Mutating a nanobody against 7,8-dihydroneopterin aldolase

The target was 7,8-dihydroneopterin aldolase from Brassicaceae.

Target sequence: MKSSLETTAPATVEPRVLGTESSEKNSSMTGDKLRLKGLKFYGHHGAIPEEKTLGQMFLVDIDAWMSLREAGESDNLADTISYVDIFSIAKEIVEGSPKNLLEAVAEQIASRTLETFHQITAVRVKVSKPNVALIKTTIDYLGVEIVRQRKH

Starting nanobody, numbered sequentially along the chain like the target: QVQLQESGGGLVQPGGSLRLSCAASGDGFYINPMGWYRQAPGHQRELVAVKGYLYFTYYTESVKGRFTISRDNARKMVYLQMNSLKPEDTAVYYCNARVTGDDDESYRPYRYWGQGTQVTVSS

Backbone model:
Amino acid sequence: MKSSLETTAPATVEPRVLGTESSEKNSSMTGDKLRLKGLKFYGHHGAIPEEKTLGQMFLVDIDAWMSLREAGESDNLADTISYVDIFSIAKEIVEGSPKNLLEAVAEQIASRTLETFHQITAVRVKVSKPNVALIKTTIDYLGVEIVRQRKH
Amino acid sequence: QVQLQESGGGLVQPGGSLRLSCAASGDGFYINPMGWYRQAPGHQRELVAVKGYLYFTYYTESVKGRFTISRDNARKMVYLQMNSLKPEDTAVYYCNARVTGDDDESYRPYRYWGQGTQVTVSS
Repeated sequence: MKSSLETTAPATVEPRVLGTESSEKNSSMTGDKLRLKGLKFYGHHGAIPEEKTLGQMFLVDIDAWMSLREAGESDNLADTISYVDIFSIAKEIVEGSPKNLLEAVAEQIASRTLETFHQITAVRVKVSKPNVALIKTTIDYLGVEIVRQRKH
Repeated sequence: QVQLQESGGGLVQPGGSLRLSCAASGDGFYINPMGWYRQAPGHQRELVAVKGYLYFTYYTESVKGRFTISRDNARKMVYLQMNSLKPEDTAVYYCNARVTGDDDESYRPYRYWGQGTQVTVSS
């Protein structure tokens, strides 16, 4: 008997490098990274008028690829980019001007992080909201996850 | 190549104030973070304050509430406002910057130091 259709998804807790499309080598998403997980901000993003008026809590995760060796060796705050500054970018964007799409929120966080911190070579941004008006709370959350790499 | 130039040191009485400035010159680089270290005679150089590109600040315990670090990113300047100075603050103060080149081959950060400026607090 040949193997039947496998119904178990290969989902992982950290889908960052799930190998479905792992053919690109020289990715700047290898090595050290700074991770901010579970950031929560109140924002007014969404295409539905009630989302813009009432707002909701958004969950944001950020991975920022950069060298951590110098800071790890020195234990010196001067040898790294502070997660406080990356947190501040996400806060300003999610609490700022409403966007219609989670994709736009995530894109702004990623692009602003790369523009602001040249020492960061890649960023993964996940933005989620717990309630989706169009789905009527039949899921735990709806989200997007994007990856942006510094090119050239 | 980045060059750092400090200014603003001098002699003051206890309780006095000084404002140190540090200018980073050169092109084609990004600076994050910037900060101040100090070294008293017979002691190792110690971190005084750090300023990240946006909001992050750090102060060593002995200067909290008396010193304020700030920076002007457009002018590549960092400042240290030192109030309520004490004789224990007497040291050479060094500006420090962590620098990355702005092209892809220059991702490796380098640490640059100024020449130092003397601060003397005595009656």

All structures and binding effects here are model predictions, and experiments might show something different.

The first step mutated Arg98 to His in the nanobody's CDR3. The arginine formed a salt bridge with the target's Glu70, lay against Asp79, and hydrogen-bonded to the Asp79 backbone and to Gln119. From what the model says, the mutation likely diminished binding, so the starting design remained the parent, the best design so far. No reliable pose emerged for the variant. Histidine is shorter than arginine and mostly neutral, so it probably could not supply the reach and charge that this acidic patch suited.

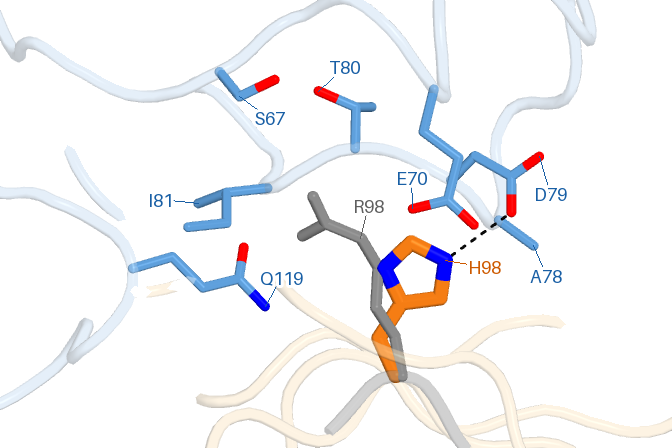
Arg98 to His near the target's Glu70, Asp79 and Gln119, with the old side chain gray, the new one orange and target residues blue. In every panel, a dashed line is a polar contact in that particular model; the text counts only contacts that most of the models share.

The second step changed Tyr30 to Arg in CDR1, where the tyrosine rested against the target's His118. Basically, this pushed predicted binding downward, and the parent was kept. The model could not place the variant with confidence. An aromatic ring offers histidine a broad, fairly rigid surface, which a flexible, charged arginine may have failed to replace.

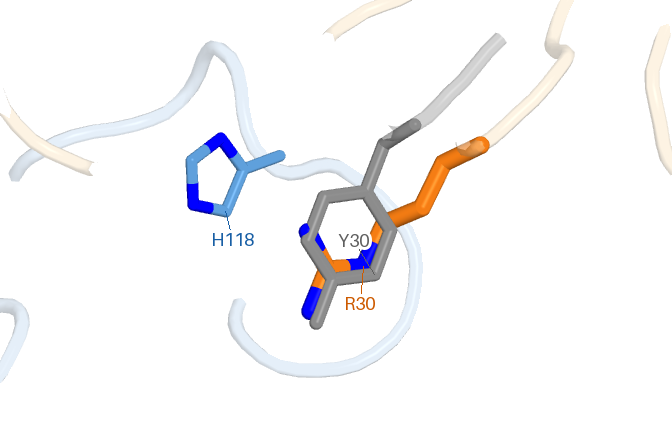
Tyr30 to Arg beside the target's His118.

The third step took Tyr107 to Trp in CDR3. This tyrosine lay against the target's Thr121 and Arg150. The variant was predicted to bind more loosely than the parent and was set aside. Its pose was uncertain, but aromatic character alone was evidently not enough: the larger indole may have fitted poorly, or the hydroxyl may have been missed.

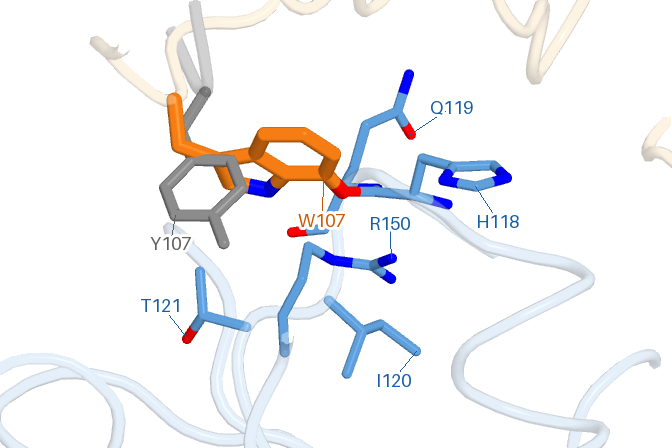
Tyr107 to Trp with the target's His118, Gln119, Thr121 and Arg150.

The fourth step changed Gly101 to Leu, also in CDR3, where the glycine only grazed the target's His118. Predicted affinity went up, and this variant became the parent. The leucine made just as little contact, but the neighboring Thr100 of the nanobody gained a hydrogen bond to His118. The benefit was therefore plausibly indirect. Glycine allows a backbone great freedom, and replacing it may have settled the loop in a useful shape.

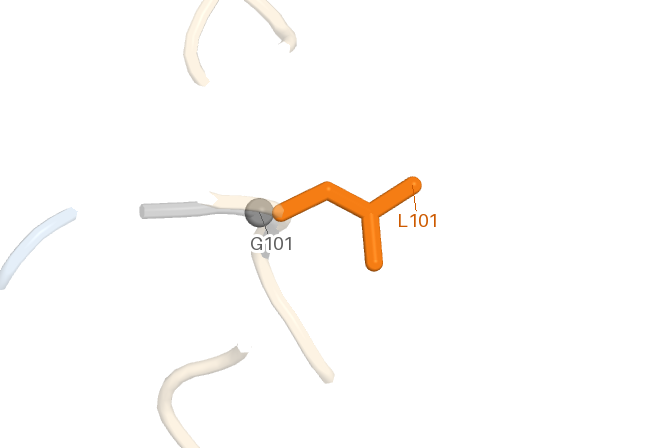
Gly101 to Leu, with no target residue near enough to be drawn.

The fifth step combined Tyr30 to Phe with Tyr107 to Phe. In the parent, Tyr30 touched the target's His118, while Tyr107 touched His118, Thr121 and Arg150. Introducing the pair brought a large decline in predicted binding, and neither mutation was kept. There was no dependable pose to inspect. Each mutation removed only a hydroxyl, and neither hydroxyl had been hydrogen-bonded to the target, so the parent's contacts did not explain the loss or show which position mattered.

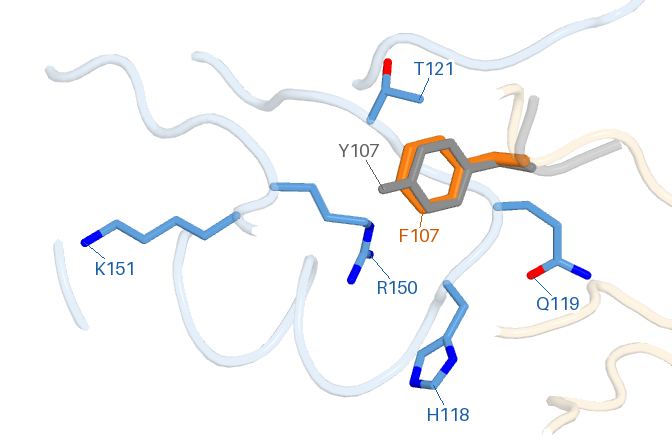
Tyr107 to Phe, one mutation of the pair, near the target's His118, Thr121 and Arg150.

The sixth step mutated Tyr53 to Arg and Leu54 to Val in CDR2. Both original residues made backbone hydrogen bonds with the target's Asp85; Tyr53 also leaned on Thr116, and Leu54 on Asp85 and Ile89. The model reported severely impaired binding, leaving the parent in place. It found no convincing arrangement for the complex. The shorter, beta-branched valine may have fitted badly against the helix carrying Asp85 and Ile89, although the arginine could also have been responsible.

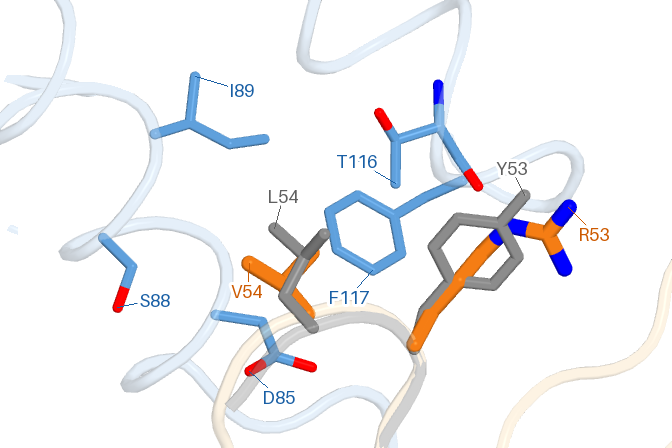
Tyr53 to Arg and Leu54 to Val, laid onto the parent's pose, near the target's Asp85, Ile89 and Thr116.

The seventh step changed Tyr53 to Lys alone, at the same CDR2 position bordering the target's Asp85 and Thr116. According to the model, this likely had little effect on binding, and the parent stayed. Lysine preserved the backbone bond with Asp85 and the contact with Thr116, and added a hydrogen bond to the Thr116 backbone. Meanwhile the nanobody's Thr100 switched its hydrogen bond from His118 to Gln119 and lost its close fit against Gln119. Position 53 apparently needed no ring and could accept a positive charge, which cast some suspicion on the valine in the previous step.

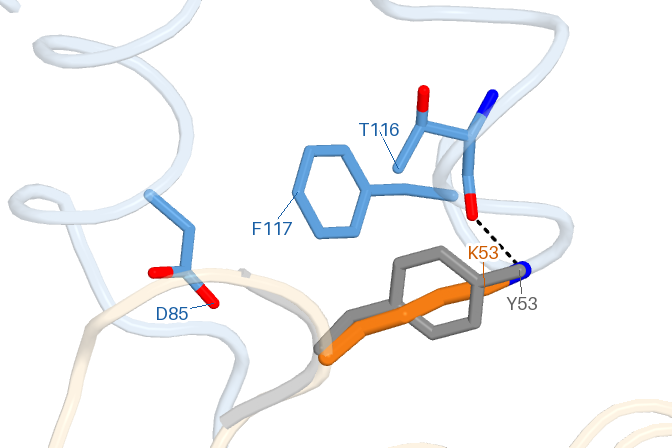
Tyr53 to Lys with the target's Asp85, Thr116 and Phe117.

The eighth step took Pro33 to Asn in CDR1, where the proline sat against the target's Ala78. In short, the mutation moved predicted binding upward, and it joined Leu101 in the new parent. Asn33 hydrogen-bonded to the backbone of the target's Ala78 and Thr80, although the nanobody's Asn32 lost contact with Phe117. Loops often expose backbone groups that lack partners. Proline cannot donate a hydrogen bond, whereas the asparagine amide can both donate and accept, which probably made it the better match.

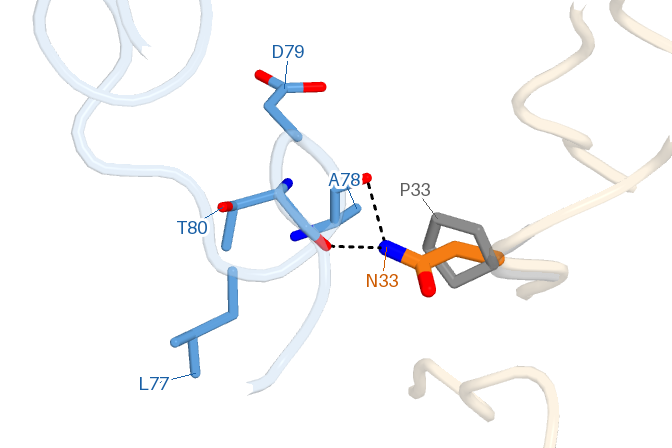
Pro33 to Asn beside the target loop from Leu77 to Thr80.

The ninth step paired Asn33 to Leu with Tyr55 to Asp. Asn33 held the backbone of the target's Ala78 and Thr80. Tyr55, in CDR2, made a backbone hydrogen bond with Asp85, lay on Ser88 and hydrogen-bonded to Glu92. This variant was expected to hold the target less tightly than the parent and was dropped. Leu33 merely brushed Ala78. Asp55 kept the Asp85 bond and gained one to Ser88, but no longer reached Glu92, and the nanobody's Leu54, Phe56 and Tyr107 each lost some contact. Both the missing amide and a new negative charge near Asp85 and Glu92 were plausible causes.

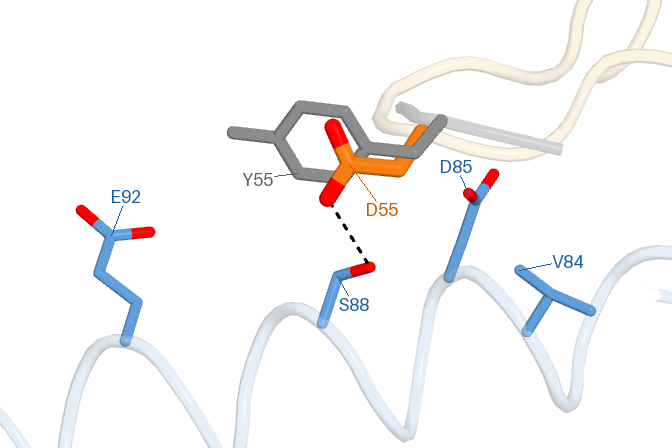
Tyr55 to Asp, one mutation of the pair, facing the target's Asp85, Ser88 and Glu92.

The tenth step mutated Leu54 to His. In the parent, this leucine nestled against the target's Asp85, Ile89 and Thr116, with a backbone hydrogen bond to Asp85. Predicted affinity fell sharply, and the leucine was retained. Histidine kept the Asp85 interactions but lost Ile89 and Thr116, and the adjacent Tyr55 of the nanobody lost its bond to Glu92. This single mutation suggested that the site preferred a nonpolar side chain of leucine's shape to a flat, polar ring.

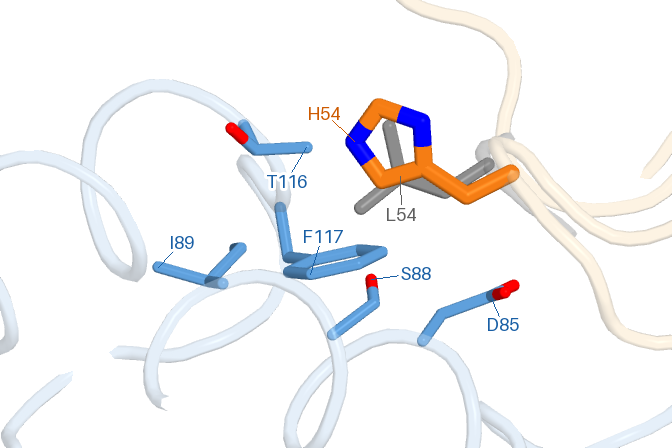
Leu54 to His among the target's Asp85, Ile89, Thr116 and Phe117.

The eleventh step changed Thr100 to Gln in CDR3. The threonine hydrogen-bonded to the target's His118 and fitted against His118 and Gln119. With glutamine introduced, the result was a steep decline in modelled binding, so the parent stood. Gln100 still touched both residues, but the hydrogen bond was gone, and the nanobody's Tyr107 lost contact with both. The longer side chain probably put its polar group in the wrong place and disturbed the rest of the loop.

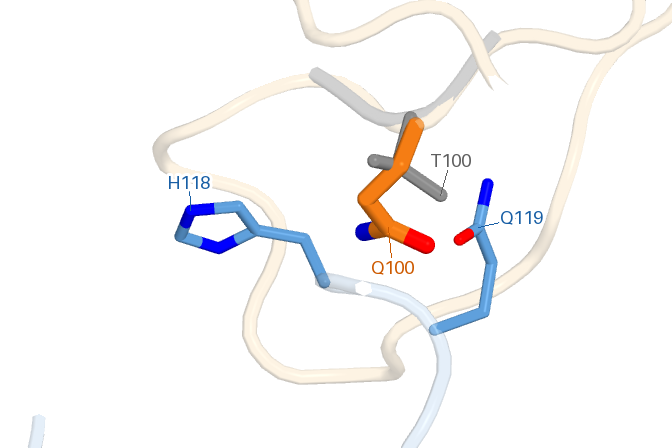
Thr100 to Gln against the target's His118 and Gln119.

The twelfth step combined Arg98 to Ile with Tyr107 to Asp. Arg98 engaged the target's Glu70, Asp79 and Gln119, and Tyr107 spanned His118, Gln119, Thr121 and Arg150. The model's output was impaired binding, and the pair was discarded. Ile98 had no salt bridge or hydrogen bonds and only skimmed the surface. Asp107 touched just Thr121, forming no salt bridge with Arg150, and the nanobody's Thr100 came away from His118. New contacts from its Leu54 to Phe117 and its Pro109 to Gln119 apparently did not compensate. Either mutation could have caused the decline.

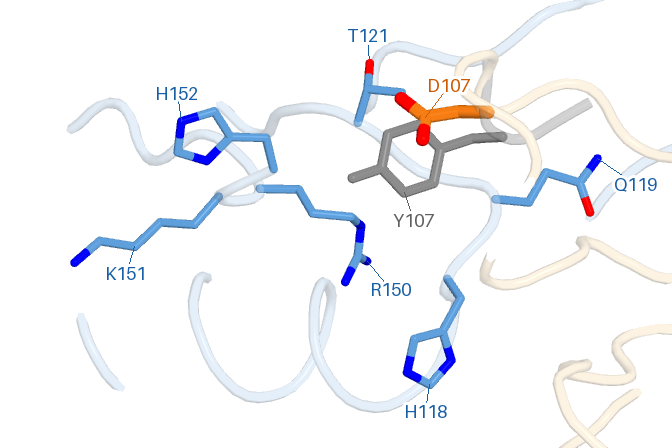
Tyr107 to Asp, made alongside Arg98 to Ile, near the target's His118, Gln119, Thr121 and Arg150.

The thirteenth step joined Asn33 to Ile with Tyr107 to Asp, replacing the amide bonded to the target's Ala78 and Thr80 and the ring that stretched from His118 to Arg150. Going by the model, binding was likely much diminished, and the parent was unchanged. No trustworthy pose was obtained. Isoleucine's side chain cannot form hydrogen bonds and aspartate offers little packing surface, so separate parts of the interface may have weakened together.

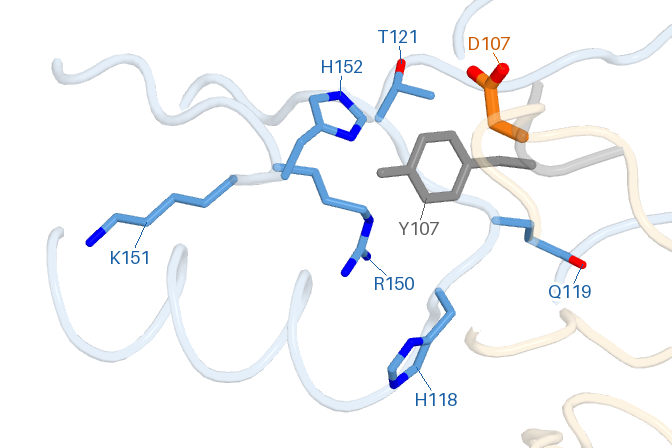
Tyr107 to Asp, made alongside Asn33 to Ile, with the target's His118, Thr121, Arg150 and His152.

The fourteenth step mutated Phe56 to Arg and returned Leu101 to Gly. Phe56, in CDR2, lay on the target's Leu77 and Ser82 and made a backbone hydrogen bond with Asp85; Leu101 scarcely met His118. Put simply, the pair drove predicted binding far downward and was not carried forward. The variant's placement was unresolved. Restoring glycine presumably gave up the earlier gain, and a charged group may have been unwelcome beside Leu77, but the effects could not be separated.

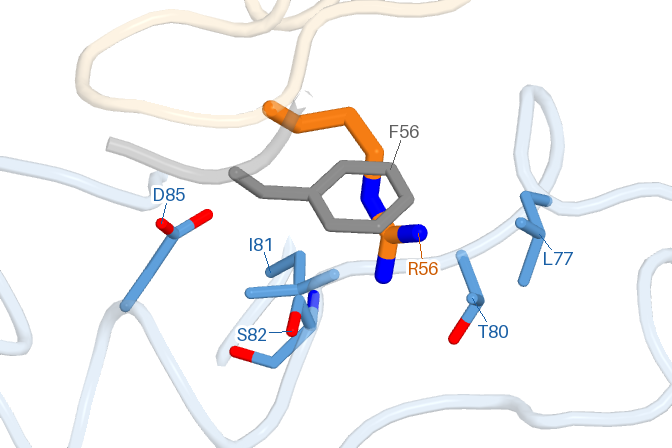
Phe56 to Arg, one mutation of the pair, near the target's Leu77, Ser82 and Asp85.

The fifteenth step changed Gly52 to Ser and Tyr53 to Asn in CDR2. The glycine made only marginal contact with the target's Asp85, while the tyrosine had its backbone bond with Asp85 and rested on Thr116. This variant was predicted to bind more tightly and became the parent. Ser52 hydrogen-bonded to Asp85, and Asn53 to the Thr116 backbone. The nanobody's Tyr55 gained packing against Glu92, and its Pro109 against Gln119, although positions 53 and 54 lost their backbone bonds with Asp85. A hydroxyl is a good partner for a carboxylate, so the serine may have helped, but neither mutation was tested alone.

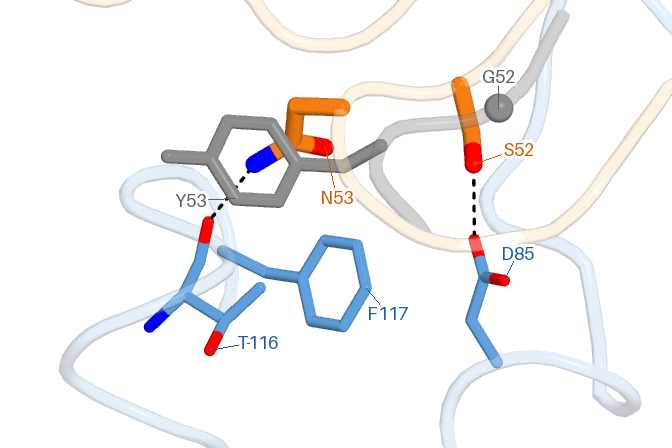
Gly52 to Ser and Tyr53 to Asn with the target's Asp85, Thr116 and Phe117.

This last parent was the best design overall, carrying Pro33 to Asn, Gly52 to Ser, Tyr53 to Asn and Gly101 to Leu. It was predicted to bind far better than the starting nanobody, with a confidently modelled interface.

Final sequence: QVQLQESGGGLVQPGGSLRLSCAASGDGFYINNMGWYRQAPGHQRELVAVKSNLYFTYYTESVKGRFTISRDNARKMVYLQMNSLKPEDTAVYYCNARVTLDDDESYRPYRYWGQGTQVTVSS

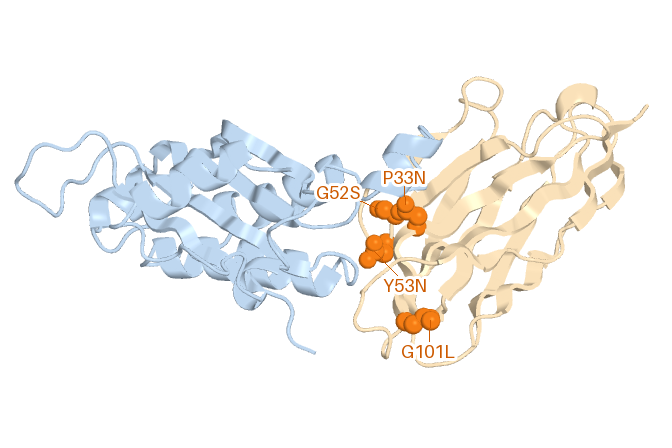
The whole final complex, with the target pale blue, the nanobody pale orange and the side chains that differ from the start as orange spheres.

Taken together, the predictions favored small polar side chains where the target offered an unpaired backbone group or carboxylate: Asn33 for the backbone of Ala78 and Thr80, and Ser52 with Asn53, as a pair, for Asp85 and the Thr116 backbone. In CDR3 they favored a long, positive Arg98 at the target's Glu70 and Asp79, a compact Thr100 hydrogen-bonded to His118, and leucine over glycine at 101, perhaps for loop shape.

For packing, the predictions favored the nanobody's Leu54 against the target's Ile89 and Thr116, Tyr30 against His118, and Tyr107 across Thr121 and Arg150. Tyr55 reaching the target's Glu92 and Phe56 on its Leu77 also looked worth keeping, though they were changed only in pairs. The single mutations to avoid, by these predictions, were arginine at 30, histidine at 54 or 98, glutamine at 100 and tryptophan at 107. Paired mutations added weaker warnings against aliphatic side chains at 33 or 98, valine at 54, aspartate at 55 or 107, arginine at 56, and removing the hydroxyls of Tyr30 and Tyr107 together.